Mutating an antibody Fv against bacterial DNA polymerase subunit beta

Target, DNA polymerase subunit beta (residues carry no prefix): MWKRNGLGEKEMKRQEIIRKILENEKNIRDLGVETLFLFGSAVRGDLLPESDIDILVSFAVPADYRKYINLKFFLEEILDRPVDLVMESALKPRIRKKVESEMIRVA

Starting Fv, the first reference (heavy chain H:, light chain L:, each numbered sequentially): VH: EVQLQQSGAELVKPGASVKLSCTASGFDFTKLSMHWVKQRPEKGLEWIGRIAVIVDIIKYDPKFQDKATITADTSSNTAYLQLSSLTSEDTAVYYCAGSYYGEIEYWGQGTTLTVSS VL: DIQMTQSPASLSASVGETVTITCRASGNIKGYLAWYQQKQGKSPQLLVYNANILADGVPSRFSGSGSGTQYSLKINSLQPEDFGSYYCQHYSYRLDTFGGGTKLEIK

Backbone model:
Amino acid sequence: MWKRNGLGEKEMKRQEIIRKILENEKNIRDLGVETLFLFGSAVRGDLLPESDIDILVSFAVPADYRKYINLKFFLEEILDRPVDLVMESALKPRIRKKVESEMIRVA
Amino acid sequence: EVQLQQSGAELVKPGASVKLSCTASGFDFTKLSMHWVKQRPEKGLEWIGRIAVIVDIIKYDPKFQDKATITADTSSNTAYLQLSSLTSEDTAVYYCAGSYYGEIEYWGQGTTLTVSS
Amino acid sequence: DIQMTQSPASLSASVGETVTITCRASGNIKGYLAWYQQKQGKSPQLLVYNANILADGVPSRFSGSGSGTQYSLKINSLQPEDFGSYYCQHYSYRLDTFGGGTKLEIK
């Protein structure tokens, strides 16, 4: 019974992240986002306090540095956590399969 | 160009409250984060906090969390800093400053606050 | 939260000299660091952002460098207009903390 409460806490943290992103979907789209995925420890349920939230992004048109930075800081503002923002085009081949096997679409 | 115009100098008594204002022009105010910065000569620049206007999310340095209240009014393109329970330690120049996301790019002219018994 | 330690607190130099001001962060700020110049009686102005990018109109005798936790501002061939105060600021996560400042005075 205990461990179900621990699993519930894990799912509540993930659901809170998803909720905050969905509440801001229009603002995120206005920053040029085509797709957003959550991956890493937030999905697996081993997110430590103050750990980065791993997010994979694709932009509707080729992104410049400013689009990337604006999105990163916006996500950190709404999530109140550090964000490790990774562009799909920059995803290294050796980790691509692991990321794609666990990622959850959130926008 | 973005311009930040701050309210005039204030002379107030200890224990009172004051509300300083900063009006932005030359850009869409909702796309800015508005910062407040305190400067006493011996302490340099101290970041008080910011408001991310479009999402109405406010962050404070913990040092100022019980002293300062930051608000914004999008209808007047104005950010506010309210300081409560004033003491001589609150005597300083207060700057408003603007950023999109990241570094501060725009600074107001500063408002001198003097708290005198 | 990340603290910024700036050194030296004051510095005397002659016109034509080269000076270096440093900032150390208590944690990795990933290059999200700006430098500001403040002349006596004036508002601060942005000099450098993202550790090493000069703001528009800033003379090339200014340069920023660093990564991780250690950052520097270098001023080559000091000019009379360069004397004043200099501040670093991080904007890597949550708070936007300033360093303690460096007062650069004419020797």

All structures and binding effects here are computed, not measured, and may be mistaken.

1. Problem: Is H:I54V predicted to bind the target more weakly than the reference, or more strongly? Solution: Probably neither; roughly equal. In CDR-H2, H:Ile54 rests against Asn27, while the shorter valine only grazes Asn27 and Phe74. The extra carbon seems to matter little. The reference stays.

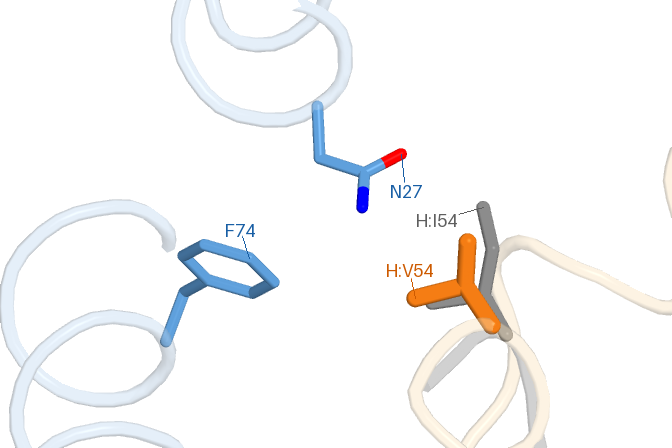
H:I54V near Asn27 and Phe74, with the old side chain gray, the new one orange and target residues blue. Throughout, dashed lines are the polar contacts of just the one model drawn; the discussion ignores those that don't recur across predictions.

2. Problem: Predict the effect of L:Y93E on complex formation. Solution: It is predicted to be strongly disfavoured. L:Tyr93 in CDR-L3 lies against Asp80, Arg81 and Pro82 and hydrogen-bonds to the backbone of the first two. With glutamate, no reliable binding mode emerges, perhaps because a broad ring gives way to a negative charge near Asp80. The mutation is dropped.

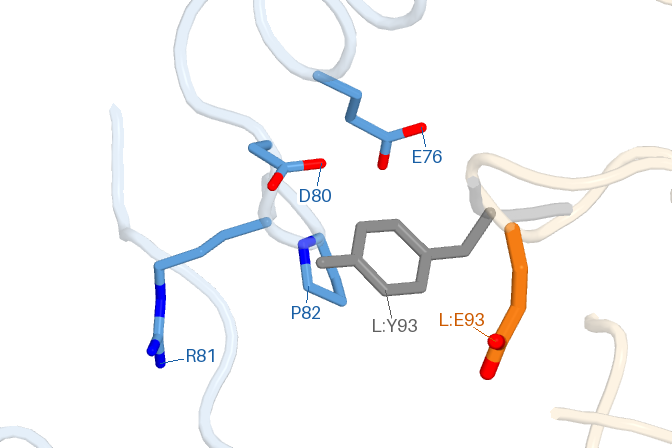
L:Y93E with Glu76, Asp80, Arg81 and Pro82.

3. Problem: Is H:G102S expected to bind better or worse than the reference? Solution: Neither; it is predicted to be about the same. H:Gly102 in CDR-H3 only brushes Phe73. Serine packs against that ring and hydrogen-bonds to Arg66, but L:Asn50 loses its packing on Tyr65. Added contacts need not bring a net gain, and glycine stays.

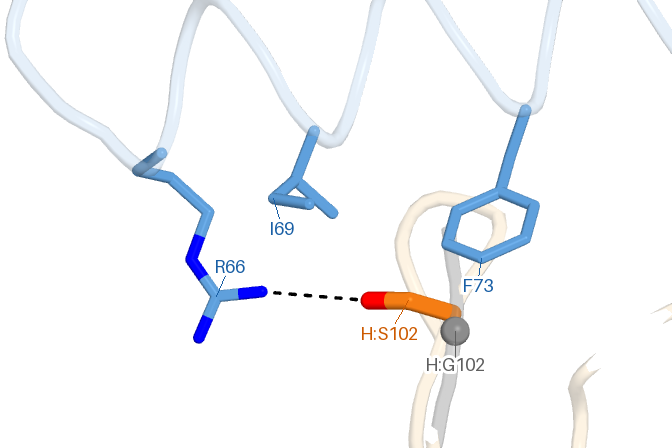
H:G102S with Arg66, Ile69 and Phe73.

4. Problem: Would H:I57L weaken or strengthen predicted binding? Solution: Weaken it greatly, most likely. H:Ile57 in CDR-H2 sits against Glu77 and Ile78, and the leucine variant cannot be placed on the target with confidence. The two side chains are equal in size but branch differently, so shape may matter here. Isoleucine stays.

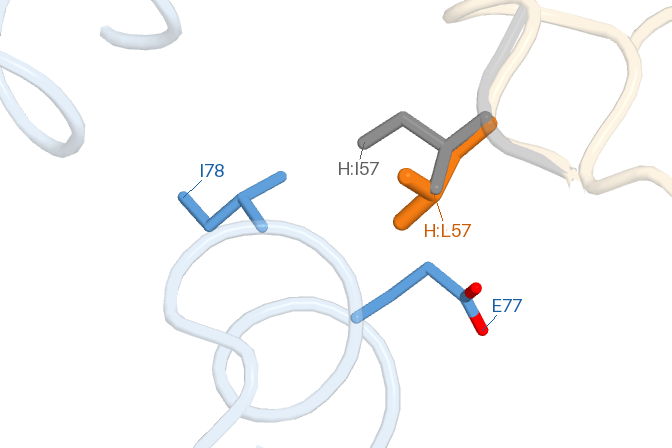
H:I57L overlaid on the reference's pose, with Glu77 and Ile78.

5. Problem: How does H:E103P affect complex formation? Solution: It is predicted to be favoured. H:Glu103 in CDR-H3 forms a salt bridge with Arg66, whereas proline makes no lasting target contact. H:Tyr100 now packs against Arg66, and L:Asn50 loses its packing on Tyr65. Proline restricts the backbone and may hold the loop in a useful shape, outweighing the lost charge pair. This variant becomes the reference.

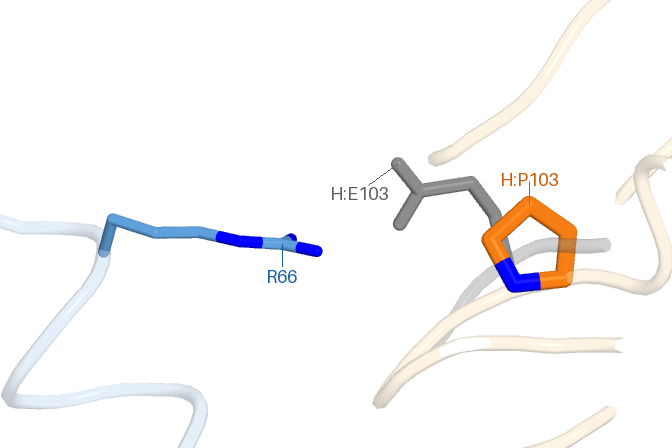
H:E103P with Arg66.

6. Problem: Is H:Y100V predicted to be a better or worse binder than the reference? Solution: Worse than the reference. H:Tyr100 in CDR-H3 packs against Arg66 and hydrogen-bonds to it through its own backbone. Valine loses both contacts and just reaches Asn70. A small, branched side chain may suit this loop less well than a ring. Tyrosine is retained.

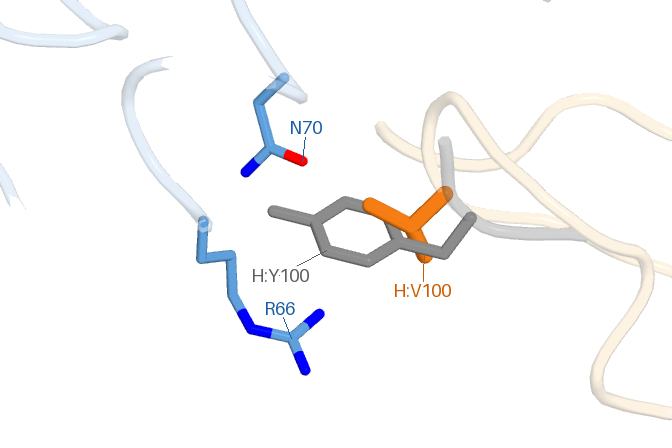
H:Y100V with Arg66 and Asn70.

7. Problem: Is H:A52K + H:V55L + L:R94K predicted to bind more weakly or more strongly? Solution: Much more weakly, most likely. In CDR-H2, H:Ala52 touches Glu77 and H:Val55 touches Phe74, while L:Arg94 in CDR-L3 forms a salt bridge with Asp80. The variant yields no trustworthy complex. Larger residues might crowd CDR-H2, or lysine might pair less well with Asp80, but no single mutation can be blamed. None is kept.

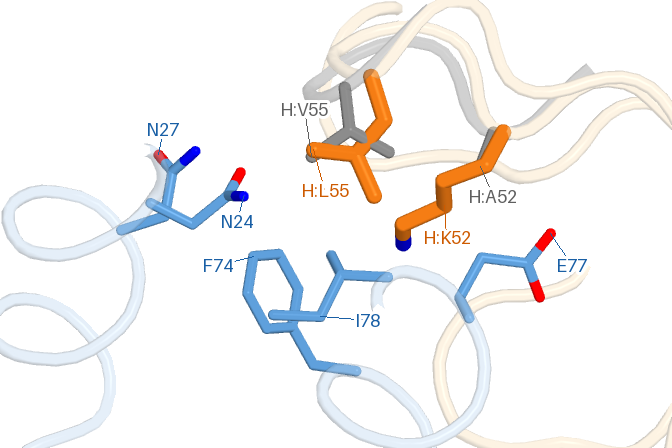
H:V55L and H:A52K with Asn24, Asn27, Phe74, Glu77 and Ile78.

8. Problem: Predict the effect of H:Y101L on complex formation. Solution: It is predicted to be heavily disfavoured. H:Tyr101 in CDR-H3 nestles against Asn70, Phe73 and Phe74. With leucine, the docking becomes uncertain. Leucine is hydrophobic, but probably cannot replace a flat ring against two phenylalanines. The reference stays.

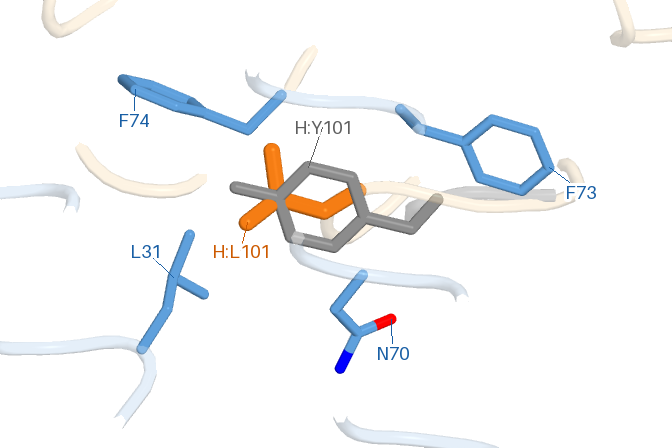
H:Y101L with Leu31, Asn70, Phe73 and Phe74.

9. Problem: Is L:Y91F expected to bind better or worse than the reference? Solution: Far worse, the prediction says. This CDR-L3 residue packs against Phe73 with or without its hydroxyl. Elsewhere, H:Tyr100 loses its packing on Arg66 and H:Tyr101 on Asn70, while H:Glu105 pairs with Arg66, L:Asn50 meets Ile69 and L:Ile53 meets Tyr65. These mixed shifts do not explain so large a drop. The mutation is discarded.

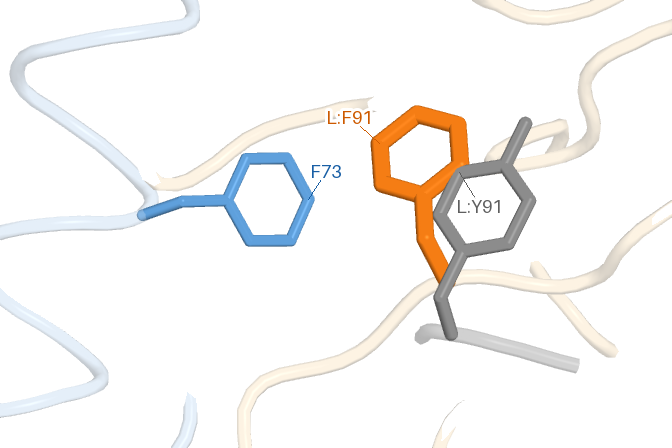
L:Y91F with Phe73.

10. Problem: Is L:Y91R predicted to bind more weakly or more strongly than the reference? Solution: More strongly, most likely. Like tyrosine, arginine lies against Phe73, where its positive charge could interact with the ring. H:Lys31 gains a salt bridge with Asp30, and H:Tyr100 shifts from Arg66 to Leu31. Given the phenylalanine result, this position may prefer a long side chain with a polar tip. The variant becomes the reference.

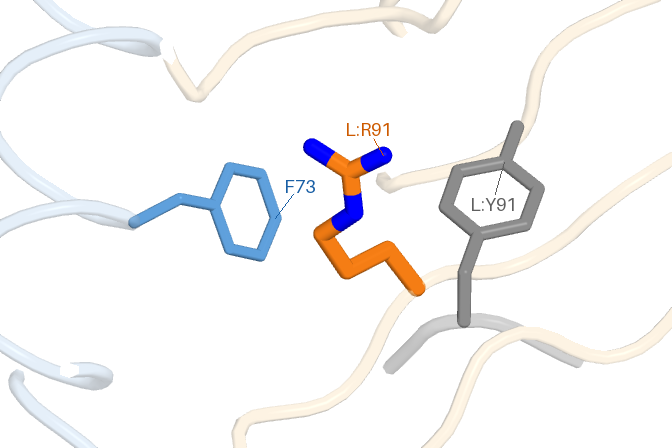
L:Y91R with Phe73.

11. Problem: What does H:I54V + H:Y100H + L:N50W do to complex formation? Solution: It is predicted to favour it. In CDR-L2, L:Asn50 touches only Ile69, whereas tryptophan spreads across Tyr65, Tyr68 and Ile69. H:Val54 keeps the Asn27 contact. H:His100 gives up Leu31 and merely skims Asn70, while H:Tyr101 picks up Leu31 and L:Tyr49 gains Tyr65. The wider hydrophobic contact is a plausible cause, but tryptophan is never tested alone. All three mutations enter the reference.

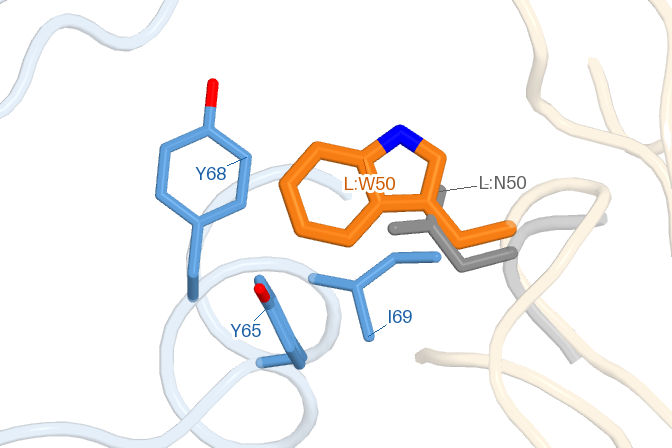
L:N50W with Tyr65, Tyr68 and Ile69.

12. Problem: Is the computed binding of L:Y32W better or worse than that of the reference? Solution: Neither; about the same is expected. In CDR-L1, both rings cover Ile69, Lys72 and Phe73, and the variant loses the contact between L:Tyr49 and Tyr65. Tyrosine appears large enough for this patch, and it stays.

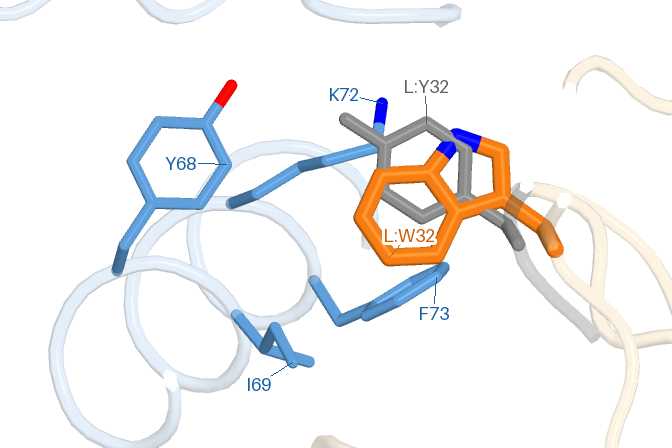
L:Y32W with Tyr68, Ile69, Lys72 and Phe73.

13. Problem: Would L:R91G weaken or strengthen predicted binding? Solution: Weaken it sharply, most likely. L:Arg91 packs against Phe73, which glycine hardly reaches, and the salt bridge from H:Lys59 to Glu77 also disappears. Removing the side chain probably leaves a gap and loosens CDR-L3. Arginine is retained.

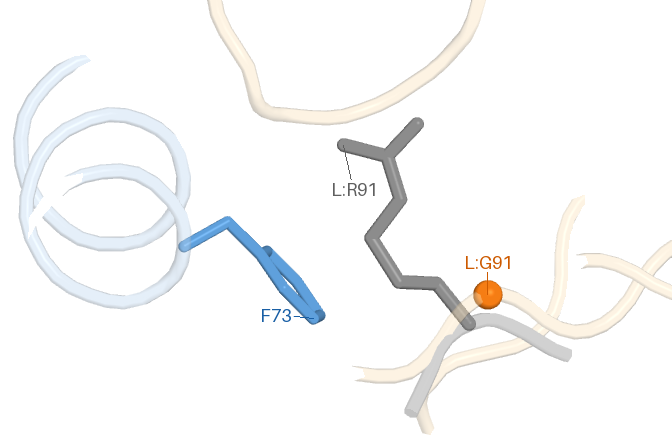
L:R91G with Phe73.

14. Problem: Predict the effect of H:R50M on complex formation. Solution: It is predicted to be strongly disfavoured. H:Arg50 in CDR-H2 forms a salt bridge with Glu77, and the methionine variant has no dependable binding mode. Methionine is long but uncharged, which suggests that the charge pair is an anchor. The reference stays.

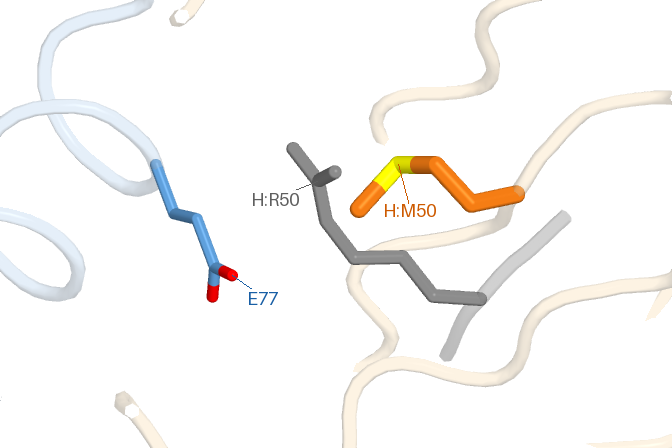
H:R50M with Glu77.

15. Problem: Is L:Y93F expected to bind better or worse than the reference? Solution: Neither; the two are predicted to be about equal. Phenylalanine keeps tyrosine's packing against Glu76, Asp80, Arg81 and Pro82, although H:Lys59 loses its bridge to Glu77 and L:Tyr49 leaves Tyr65. The hydroxyl seems dispensable here, unlike that of L:Tyr91 earlier. With no gain, tyrosine stays.

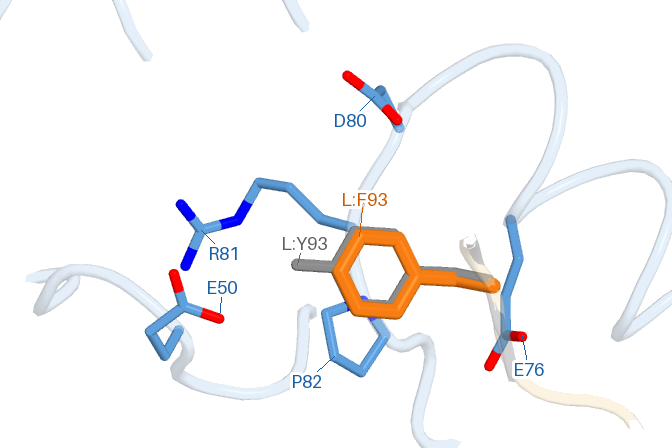
L:Y93F with Glu50, Glu76, Asp80, Arg81 and Pro82.

16. Problem: Is L:Y93H predicted to bind more weakly or more strongly? Solution: Probably neither; roughly equal. The smaller ring loses Asp80 but still meets Glu76, Arg81 and Pro82. Together with the phenylalanine and glutamate variants, this suggests that the site wants a flat ring and accepts a polar one. The reference is unchanged.

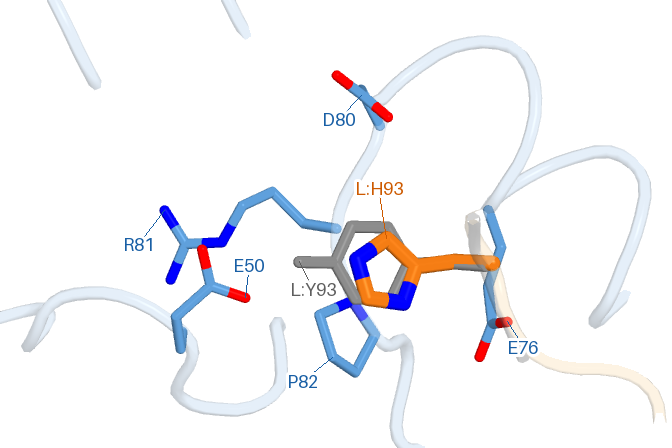
L:Y93H with Glu50, Glu76, Asp80, Arg81 and Pro82.

17. Problem: How does L:Y49V affect complex formation? Solution: It is predicted to leave it essentially unaffected. The framework residue L:Tyr49 touches Tyr65, Arg66 and Ile69. Valine keeps only Tyr65, and L:Tyr32 also loses Ile69. These contacts may count for little with L:Trp50 covering much of the same patch. The mutation is not adopted.

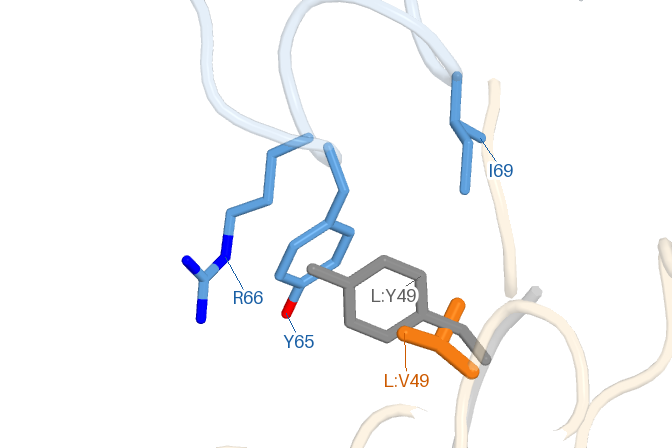
L:Y49V with Tyr65, Arg66 and Ile69.

The best design is variant 11, carrying H:I54V + H:Y100H + H:E103P + L:N50W + L:Y91R. It is predicted to bind far better than the start, with a confidently modelled interface.

Final sequence: VH: EVQLQQSGAELVKPGASVKLSCTASGFDFTKLSMHWVKQRPEKGLEWIGRIAVVVDIIKYDPKFQDKATITADTSSNTAYLQLSSLTSEDTAVYYCAGSHYGPIEYWGQGTTLTVSS VL: DIQMTQSPASLSASVGETVTITCRASGNIKGYLAWYQQKQGKSPQLLVYWANILADGVPSRFSGSGSGTQYSLKINSLQPEDFGSYYCQHRSYRLDTFGGGTKLEIK

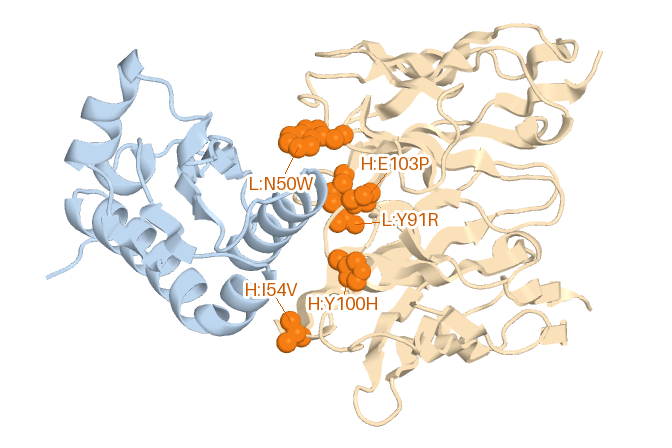
The final complex, with the target pale blue, the binder pale orange and side chains that differ from the start as orange spheres.

What does this target want from a binder? The predictions favour large side chains along its helical surface from Tyr65 to Phe74. H:Tyr101 covers Phe73 and Phe74, L:Arg91 also meets Phe73, and tyrosine or tryptophan serves at L:32. Tryptophan at L:50 spans Tyr65, Tyr68 and Ile69, though its benefit is seen only in combination. Proline is preferred to glutamate at H:103, possibly for loop shape.

Further along, they favour H:Arg50 against Glu77, isoleucine at H:57 against Glu77 and Ile78, and a ring at L:93 beside Arg81 and Pro82. H:Lys31, H:Lys59 and L:Lys30 also pair with acidic target residues, but are untested. H:54, H:102 and L:49 tolerate the substitutions tried.

The predictions argue against glutamate at L:93, methionine at H:50, leucine at H:57 or H:101, valine at H:100, phenylalanine or glycine at L:91, and the combination H:A52K + H:V55L + L:R94K. Even conservative mutations can be costly where shape or a polar tip appears to matter.